Side-chain swaps in a minibinder against a DUF6922 protein

The target is a DUF6922 domain-containing protein from Spirosomataceae.

Target sequence: MSSVRNKRPNISKKAFWDVDFEKIDFEKKSIFVIDKVFNYGSFDEQIEVIKFYGVERIKHDLVQISYFRKPVFAFVTSFFNLDKSSFKAYQRRQKSELWNY

Starting binder: NIDIENFSKEMRELIKEFAKRMLEDYKEEYPGISKEELRKKLYELLKEEKERFFKAAPKLFLKFKDEEDAEDFAEYLIEQMKDAIEEYIEELQ

Structure prediction before any mutation:
């Protein structure tokens, strides 16, 4: 009986313009994939990525990403009920603002 | 326990209902409008409707304690509405 788990999420290569999409290791490169899809992918692709990795893996990876566009950041913090202060992207933004003043 | 299927369904229905209403209203008001001109008009209106989407965030099971976060989420919704607009425009005859 074949495995029921897909080897990759059902997403397009559109968010991955800077790499060879067919060579991405979706099992090992989850942080990279989540970063690209949440920042540049469609809503449907974001949902597919959540289904592929599972909510707990997504939450763990989200806080490690170094940058989010502000609309995406508002979505993921609220939807996953995550504290903004736990995000690397938020900590880096706070440091950058303090450094520049 | 996050209900991803219910959230995505509610989100899609909100987006579809809004985009459909805007499209139908504009087709009636401007019956000879080209798809390109309709797209531009709908995008302009969507920017003006951002305040309405800002107030819809609590209804989407998302709650914000900070007005900046709610406004940023409204921009997230605007991005999704643009995708819906493109889909409906492609379906026009």

Every structure and binding effect described here is computed rather than measured.

Trial 1 applies R12D and D69N to the starting binder, our incumbent. Arg12 in helix 1 touches the target's Phe43 and pairs with its Asp44; Asp69 in helix 4 pairs with its Lys84. The prediction is essentially no change. Asp12 now faces a like charge, while Asn69 hydrogen-bonds to the target's Thr77 and Ser78. Either those bonds compensate, or neither salt bridge matters much. The incumbent stays.

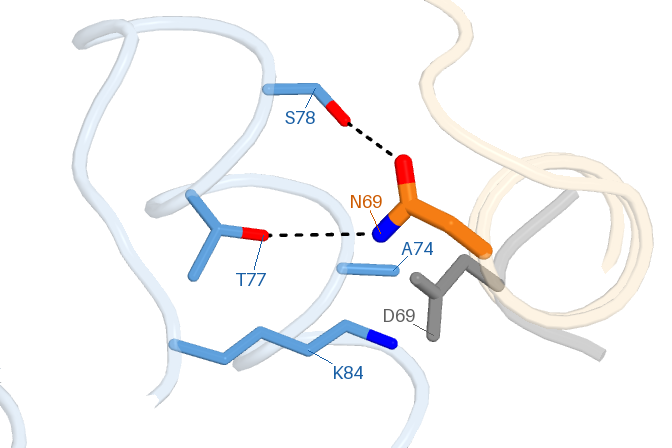
D69N near the target's Thr77, Ser78 and Lys84, with the old side chain gray, the new one orange and target residues blue. In every panel, a dashed line is a polar contact in that particular model; some don't hold up in repeat predictions, and the text doesn't count them.

Trial 2 makes E5D and F64G. Glu5 in helix 1 forms a salt bridge with the target's Lys51, and Phe64, in a loop, rests on its Ser78. The predicted effect on binding is negative. Asp5 keeps the bridge, but Gly64 makes no lasting contact. Removing the ring and loosening the loop is the likelier cost.

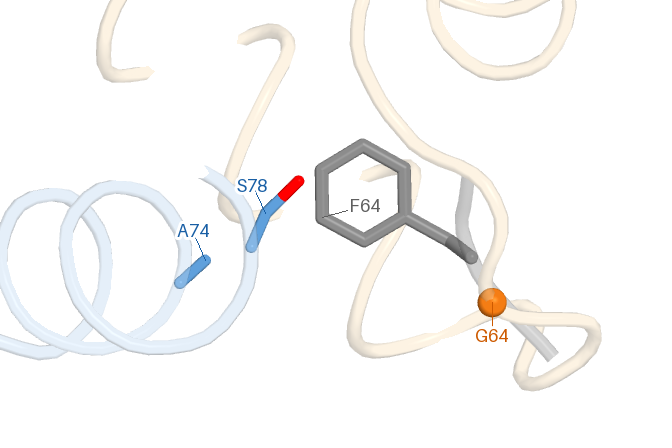
F64G beside the target's Ala74 and Ser78.

Trial 3 combines F7W and F64H. Phe7 in helix 1 meets the target's Phe43, Phe75 and Phe79, while Phe64 covers its Ser78. Applied to the incumbent, these swaps are expected to disfavor binding. Trp7 keeps those partners and adds the target's Ile47, but His64 only grazes its Thr77. Extra bulk at 7 apparently cannot offset a disturbed loop, and may itself be a burden.

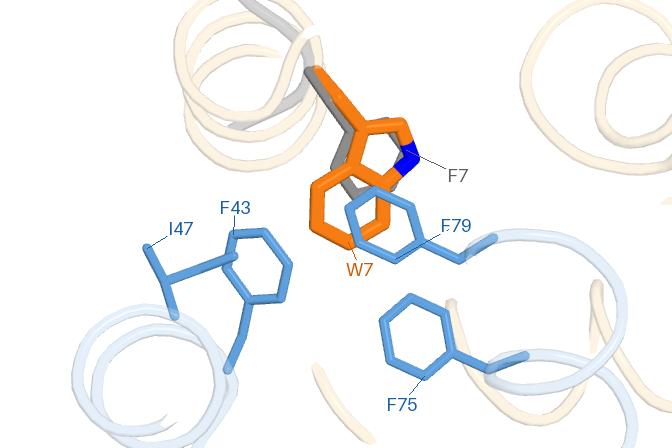
F7W among the target's Phe43, Ile47, Phe75 and Phe79.

Trial 4 makes L62Q and E79D. Leu62 in helix 3 lies against the target's Ser78 and Phe79; Glu79 in helix 4 pairs with its Arg69. The variant is dropped, with weaker predicted binding. Asp79 retains the salt bridge, whereas Gln62 loses hold of the target. A polar amide is probably a poor substitute for leucine beside an aromatic ring.

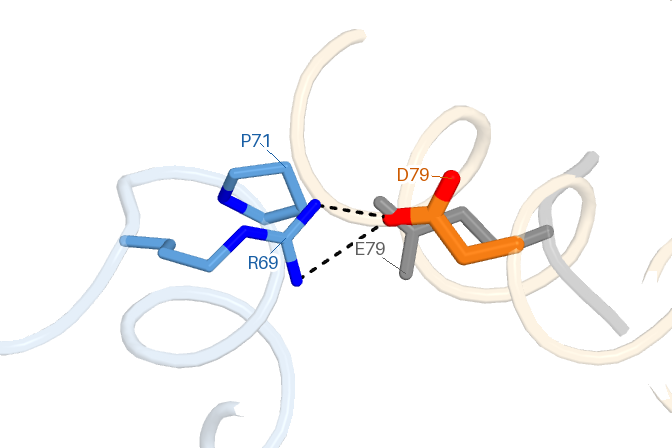
E79D with the target's Arg69 and Pro71.

Trial 5 pairs L62G with D72I. Leu62 touches the target's Ser78 and Phe79, and Asp72 in helix 4 sits against its Lys70. With these in place, the binder is predicted to bind far worse. No reliable pose emerges, so we have no new contacts to read. Losing a hydrophobic side chain and losing an acid beside lysine could both contribute.

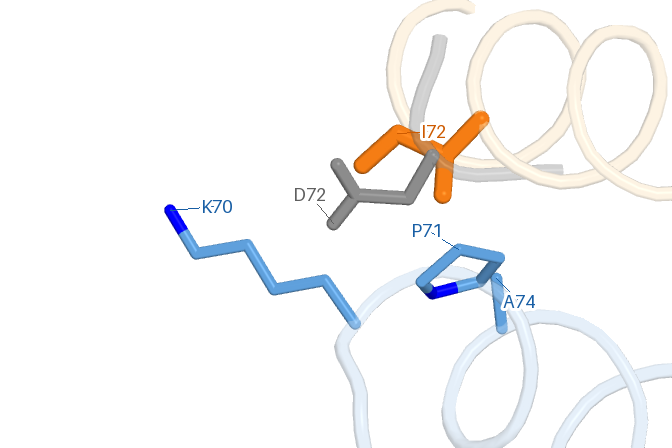
D72I near the target's Lys70, Pro71 and Ala74.

Trial 6 makes R12H and E79Q, replacing the salt-bridge partners of the target's Asp44 and Arg69. The prediction shows little change from the incumbent, which stays. His12 still touches the target's Phe43 and hydrogen-bonds to its Asp44, while Gln79 merely brushes its Arg69. Both bridges seem dispensable when these polar residues stand in.

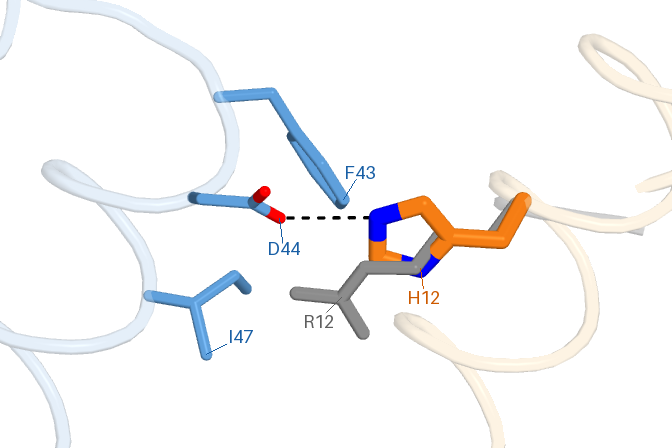
R12H with the target's Phe43, Asp44 and Ile47.

Trial 7 introduces F7L and E79Y. Phe7 contacts the target's Phe43, Phe75 and Phe79, and Glu79 its Arg69. The effect on modelled binding is negative. Leu7 keeps only the target's Phe79, although the binder's Met11 and Ile15 take up the vacated rings. Tyr79 finds no steady partner, suggesting that it may suit this charged site poorly.

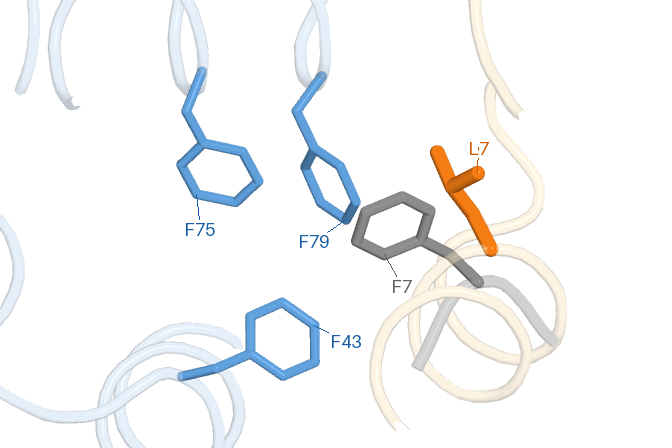
F7L facing the target's Phe43, Phe75 and Phe79.

Trial 8 makes I4E and F73Q. Ile4 in helix 1 nestles against the target's Ile47, Ile50 and Val55; Phe73 in helix 4 meets its Phe75. Together the swaps strongly disfavor predicted binding, and the binder's placement becomes uncertain. Both put polar groups on hydrophobic surface, where shedding water is probably costly.

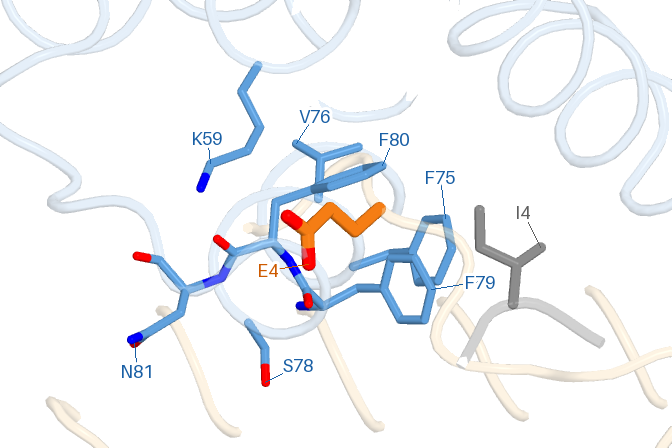
I4E, laid onto the incumbent's pose, near the target's Phe75, Phe79 and Phe80.

Trial 9 combines F64M and Y76D. Phe64 rests on the target's Ser78. Tyr76 in helix 4 hydrogen-bonds to the target's Gln46 and lies against its Pro71 and Phe75. The variant is dropped, with far weaker predicted binding and no trustworthy pose. A short acid cannot fill a tyrosine's space, which is a likely cause, though Met64 may share the blame.

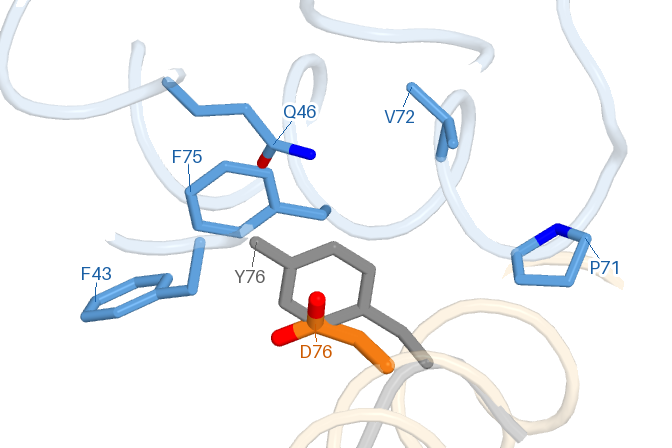
Y76D, laid onto the incumbent's pose, among the target's Phe43, Gln46, Pro71 and Phe75.

Trial 10 makes S8F and M11Y in helix 1. Ser8 touches the target's Phe43 and Ile47, and Met11 its Phe43. The binder is now expected to bind worse. Phe8 reaches the target's Phe43, Phe75 and Phe79, but Tyr11 has no stable contact, and the binder's Ile2 and Ile4 lose packing. The added bulk may shift the helix.

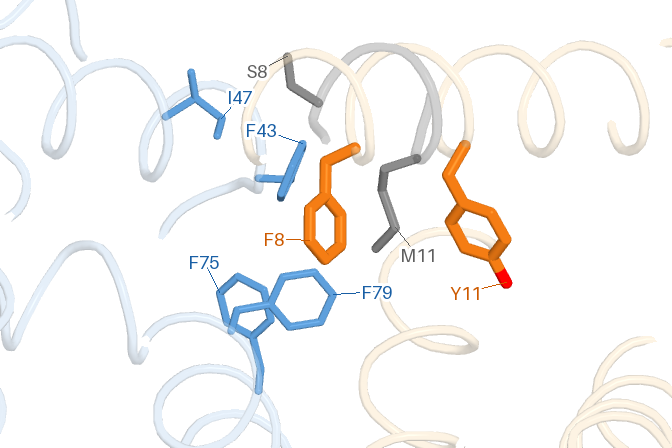
S8F and M11Y with the target's Phe43, Ile47, Phe75 and Phe79.

Trial 11 pairs F73Q with E79D, changing the residues that meet the target's Phe75 and Arg69. The prediction is a large regression from the incumbent. Asp79 keeps its bridge, while Gln73 leaves Phe75 for the target's Ala74 and a hydrogen bond to its Ser78. That bond seems a poor exchange for ring-to-ring packing, although neither swap has been tested alone.

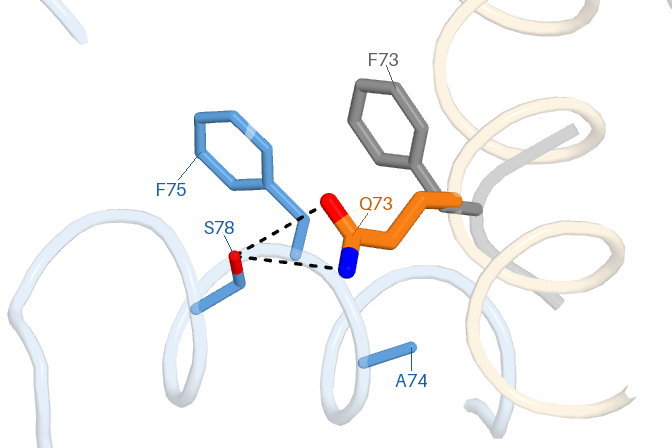
F73Q beside the target's Ala74, Phe75 and Ser78.

Trial 12 makes D69G and D72E. Asp69 pairs with the target's Lys84, and Asp72 touches its Lys70. The computed effect on binding is negative. Glu72 stays on Lys70, while Gly69 just skims the target's Ala74. Since Asn69 was tolerated without the salt bridge, the trouble may be glycine's lack of polar contacts or its weakening of the helix.

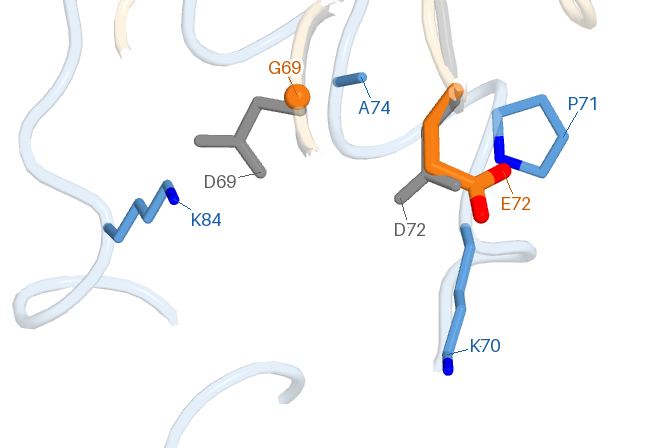
D72E and D69G near the target's Lys70, Ala74 and Lys84.

Trial 13 introduces D72T and E79R, replacing the acids beside the target's Lys70 and Arg69. Applied to the incumbent, they are predicted to disfavor binding heavily. Thr72 touches the target's Lys70, Pro71 and Ala74. Arg79 hydrogen-bonds to the backbone of the target's Tyr40 but brings positive charge close to its Arg69. Repulsion there probably outweighs the new contacts.

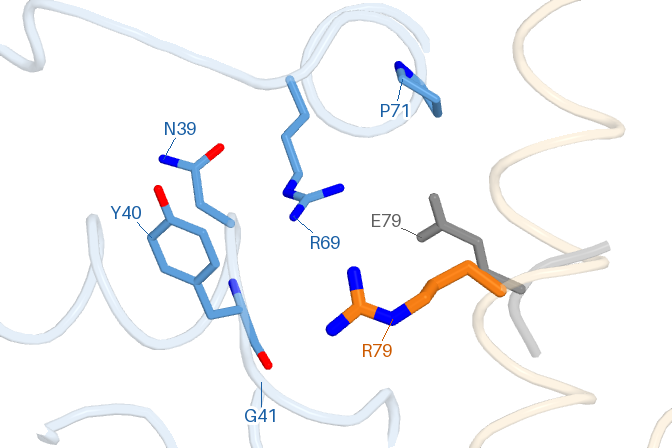
E79R with the target's Tyr40, Arg69 and Pro71.

Trial 14 makes E68L and D72L in helix 4. Glu68 grazes the target's Lys70, and Asp72 lies against it. The variant is dropped, as modelled binding is much weaker. Leu68 makes no lasting contact, while Leu72 touches the target's Lys70 and Pro71. This basic edge seems to prefer nearby negative charge to added hydrophobic surface.

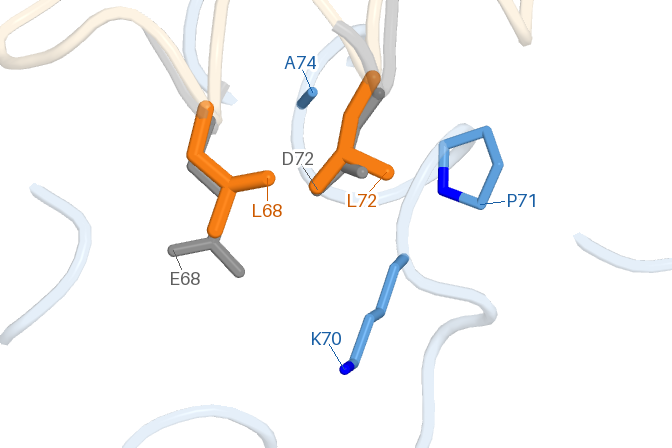
D72L and E68L beside the target's Lys70 and Pro71.

Trial 15 combines I4P and F64M. Ile4 meets the target's Ile47, Ile50 and Val55, and Phe64 its Ser78. With these swaps, the binder is expected to bind far worse. Pro4 touches only the target's Phe79, and Met64 hardly reaches its Ser78. Both sites lose packing, and proline may also distort the start of helix 1.

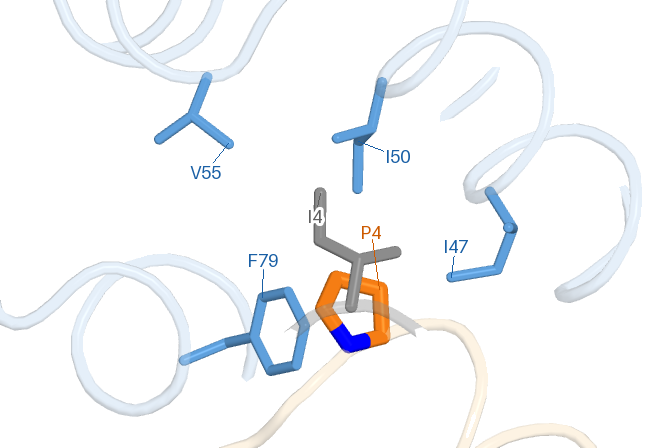
I4P with the target's Ile47, Ile50, Val55 and Phe79.

Trial 16 makes I2L and L62P. Ile2 in helix 1 rests on the target's Phe79 and Phe80, and Leu62 on its Ser78 and Phe79. The prediction is a regression. Leu2 keeps its partners and adds the target's Val55, but Pro62 falls out of contact. Losing the leucine at 62 is the likelier cause, in line with the glutamine and glycine variants.

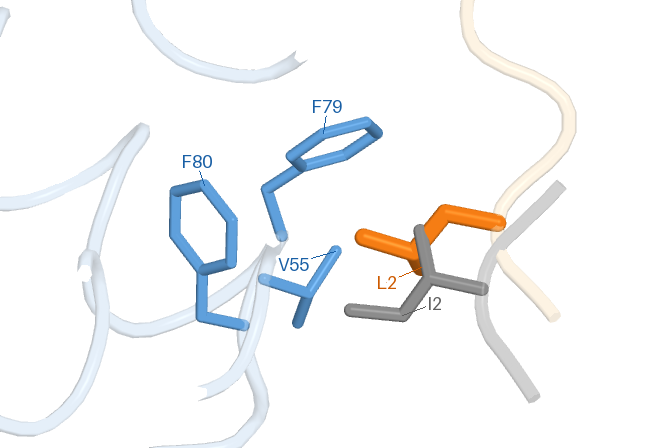
I2L against the target's Val55, Phe79 and Phe80.

Trial 17 pairs S8A with L23F in helix 1. Ser8 touches the target's Phe43 and Ile47, while Leu23 has no regular contact with the target. The predicted effect on binding is positive, and this variant becomes the incumbent. Ala8 touches only Ile47, and Phe23 stays off the interface, so contacts do not explain the gain. Alanine may suit the helix and its nonpolar neighbor, or Phe23 may firm up the fold.

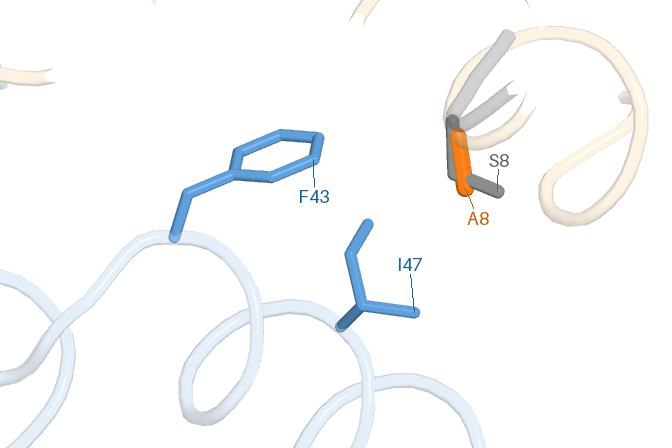
S8A beside the target's Phe43 and Ile47.

Trial 18 adds F7Q and D83N. Phe7 meets the target's Phe43, Phe75 and Phe79; Asp83 in helix 4 brushes its Ser42. Applied to the incumbent, the swaps favor predicted binding, and both are carried forward. Gln7 keeps only the target's Phe79, and Asn83 lightly touches its Gly41 and Ser42. The binder's Ile4 shifts from the target's Ile47 onto its Phe79 and Phe80, displacing Ile2, and Met11 gains the target's Phe75. This repacking may help, as may removing an acid near the target's Asp44; we cannot separate the two.

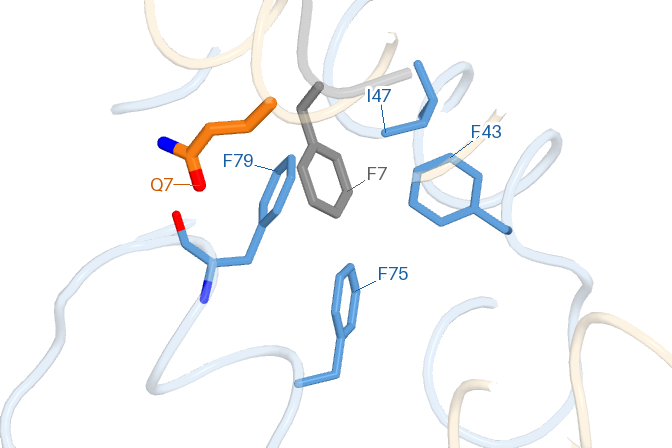
F7Q among the target's Phe43, Ile47, Phe75 and Phe79.

Trial 19 makes Q7L and Y76F. Gln7 touches the target's Phe79, while Tyr76 lies against its Phe43, Pro71 and Phe75 and hydrogen-bonds to its Gln46. The variant is dropped, with weaker expected binding. Leu7 and Phe76 keep the packing, but the bond to Gln46 goes with the hydroxyl. That loss is a plausible cause, though Leu7 has now appeared in two weaker variants.

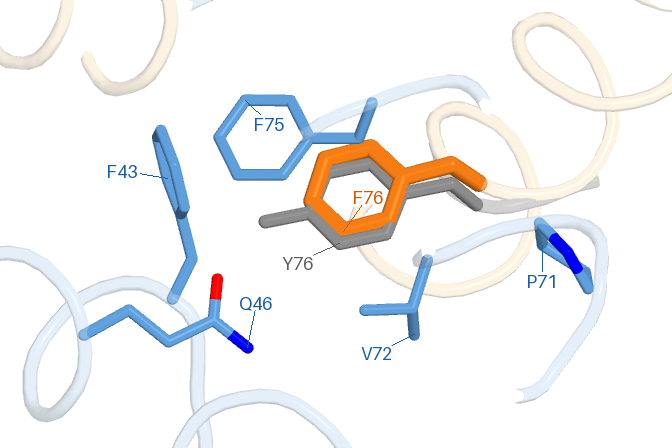
Y76F with the target's Phe43, Gln46, Pro71 and Phe75.

The best design overall comes from trial 18 and carries F7Q, S8A, L23F and D83N. It is predicted to bind far better than the starting binder, with a confidently modelled interface.

Final binder: NIDIENQAKEMRELIKEFAKRMFEDYKEEYPGISKEELRKKLYELLKEEKERFFKAAPKLFLKFKDEEDAEDFAEYLIEQMKNAIEEYIEELQ

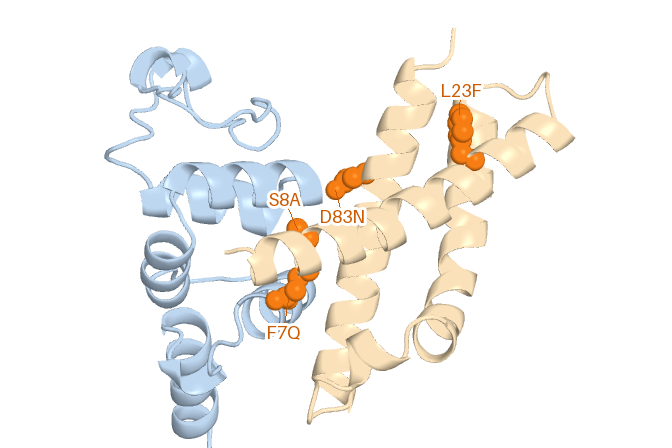
The final complex, with the target pale blue, the binder pale orange and side chains that differ from the start as orange spheres.

What does this target want? Because the swaps came in pairs, preferences at single positions remain inferences. The predictions favor covering the target's Phe43, Phe75 and Phe79 and the nearby Ile47 and Val55 with well-fitted hydrophobic side chains. On the binder, that means isoleucine at 4, methionine at 11, phenylalanine at 73 and tyrosine at 76, whose hydroxyl also reaches the target's Gln46. They also favor keeping Leu62 and Phe64, since every variant replacing either fares worse. Helix 1 does best with a small alanine at 8 and glutamine at 7, accompanied by Phe23 and Asn83.

Around that center, the predictions favor acids at binder positions 68 and 72, facing the target's Lys70, with aspartate preferred at 72. Position 79 takes glutamate or glutamine, 69 takes aspartate or asparagine, and 12 is forgiving. They disfavor positive charge beside the target's Arg69, hydrophobic replacements beside its Lys70, polar residues at binder positions 4 and 73, an acid at 76, extra bulk at 7, 8 and 11, and glycine or proline in place of contacting side chains.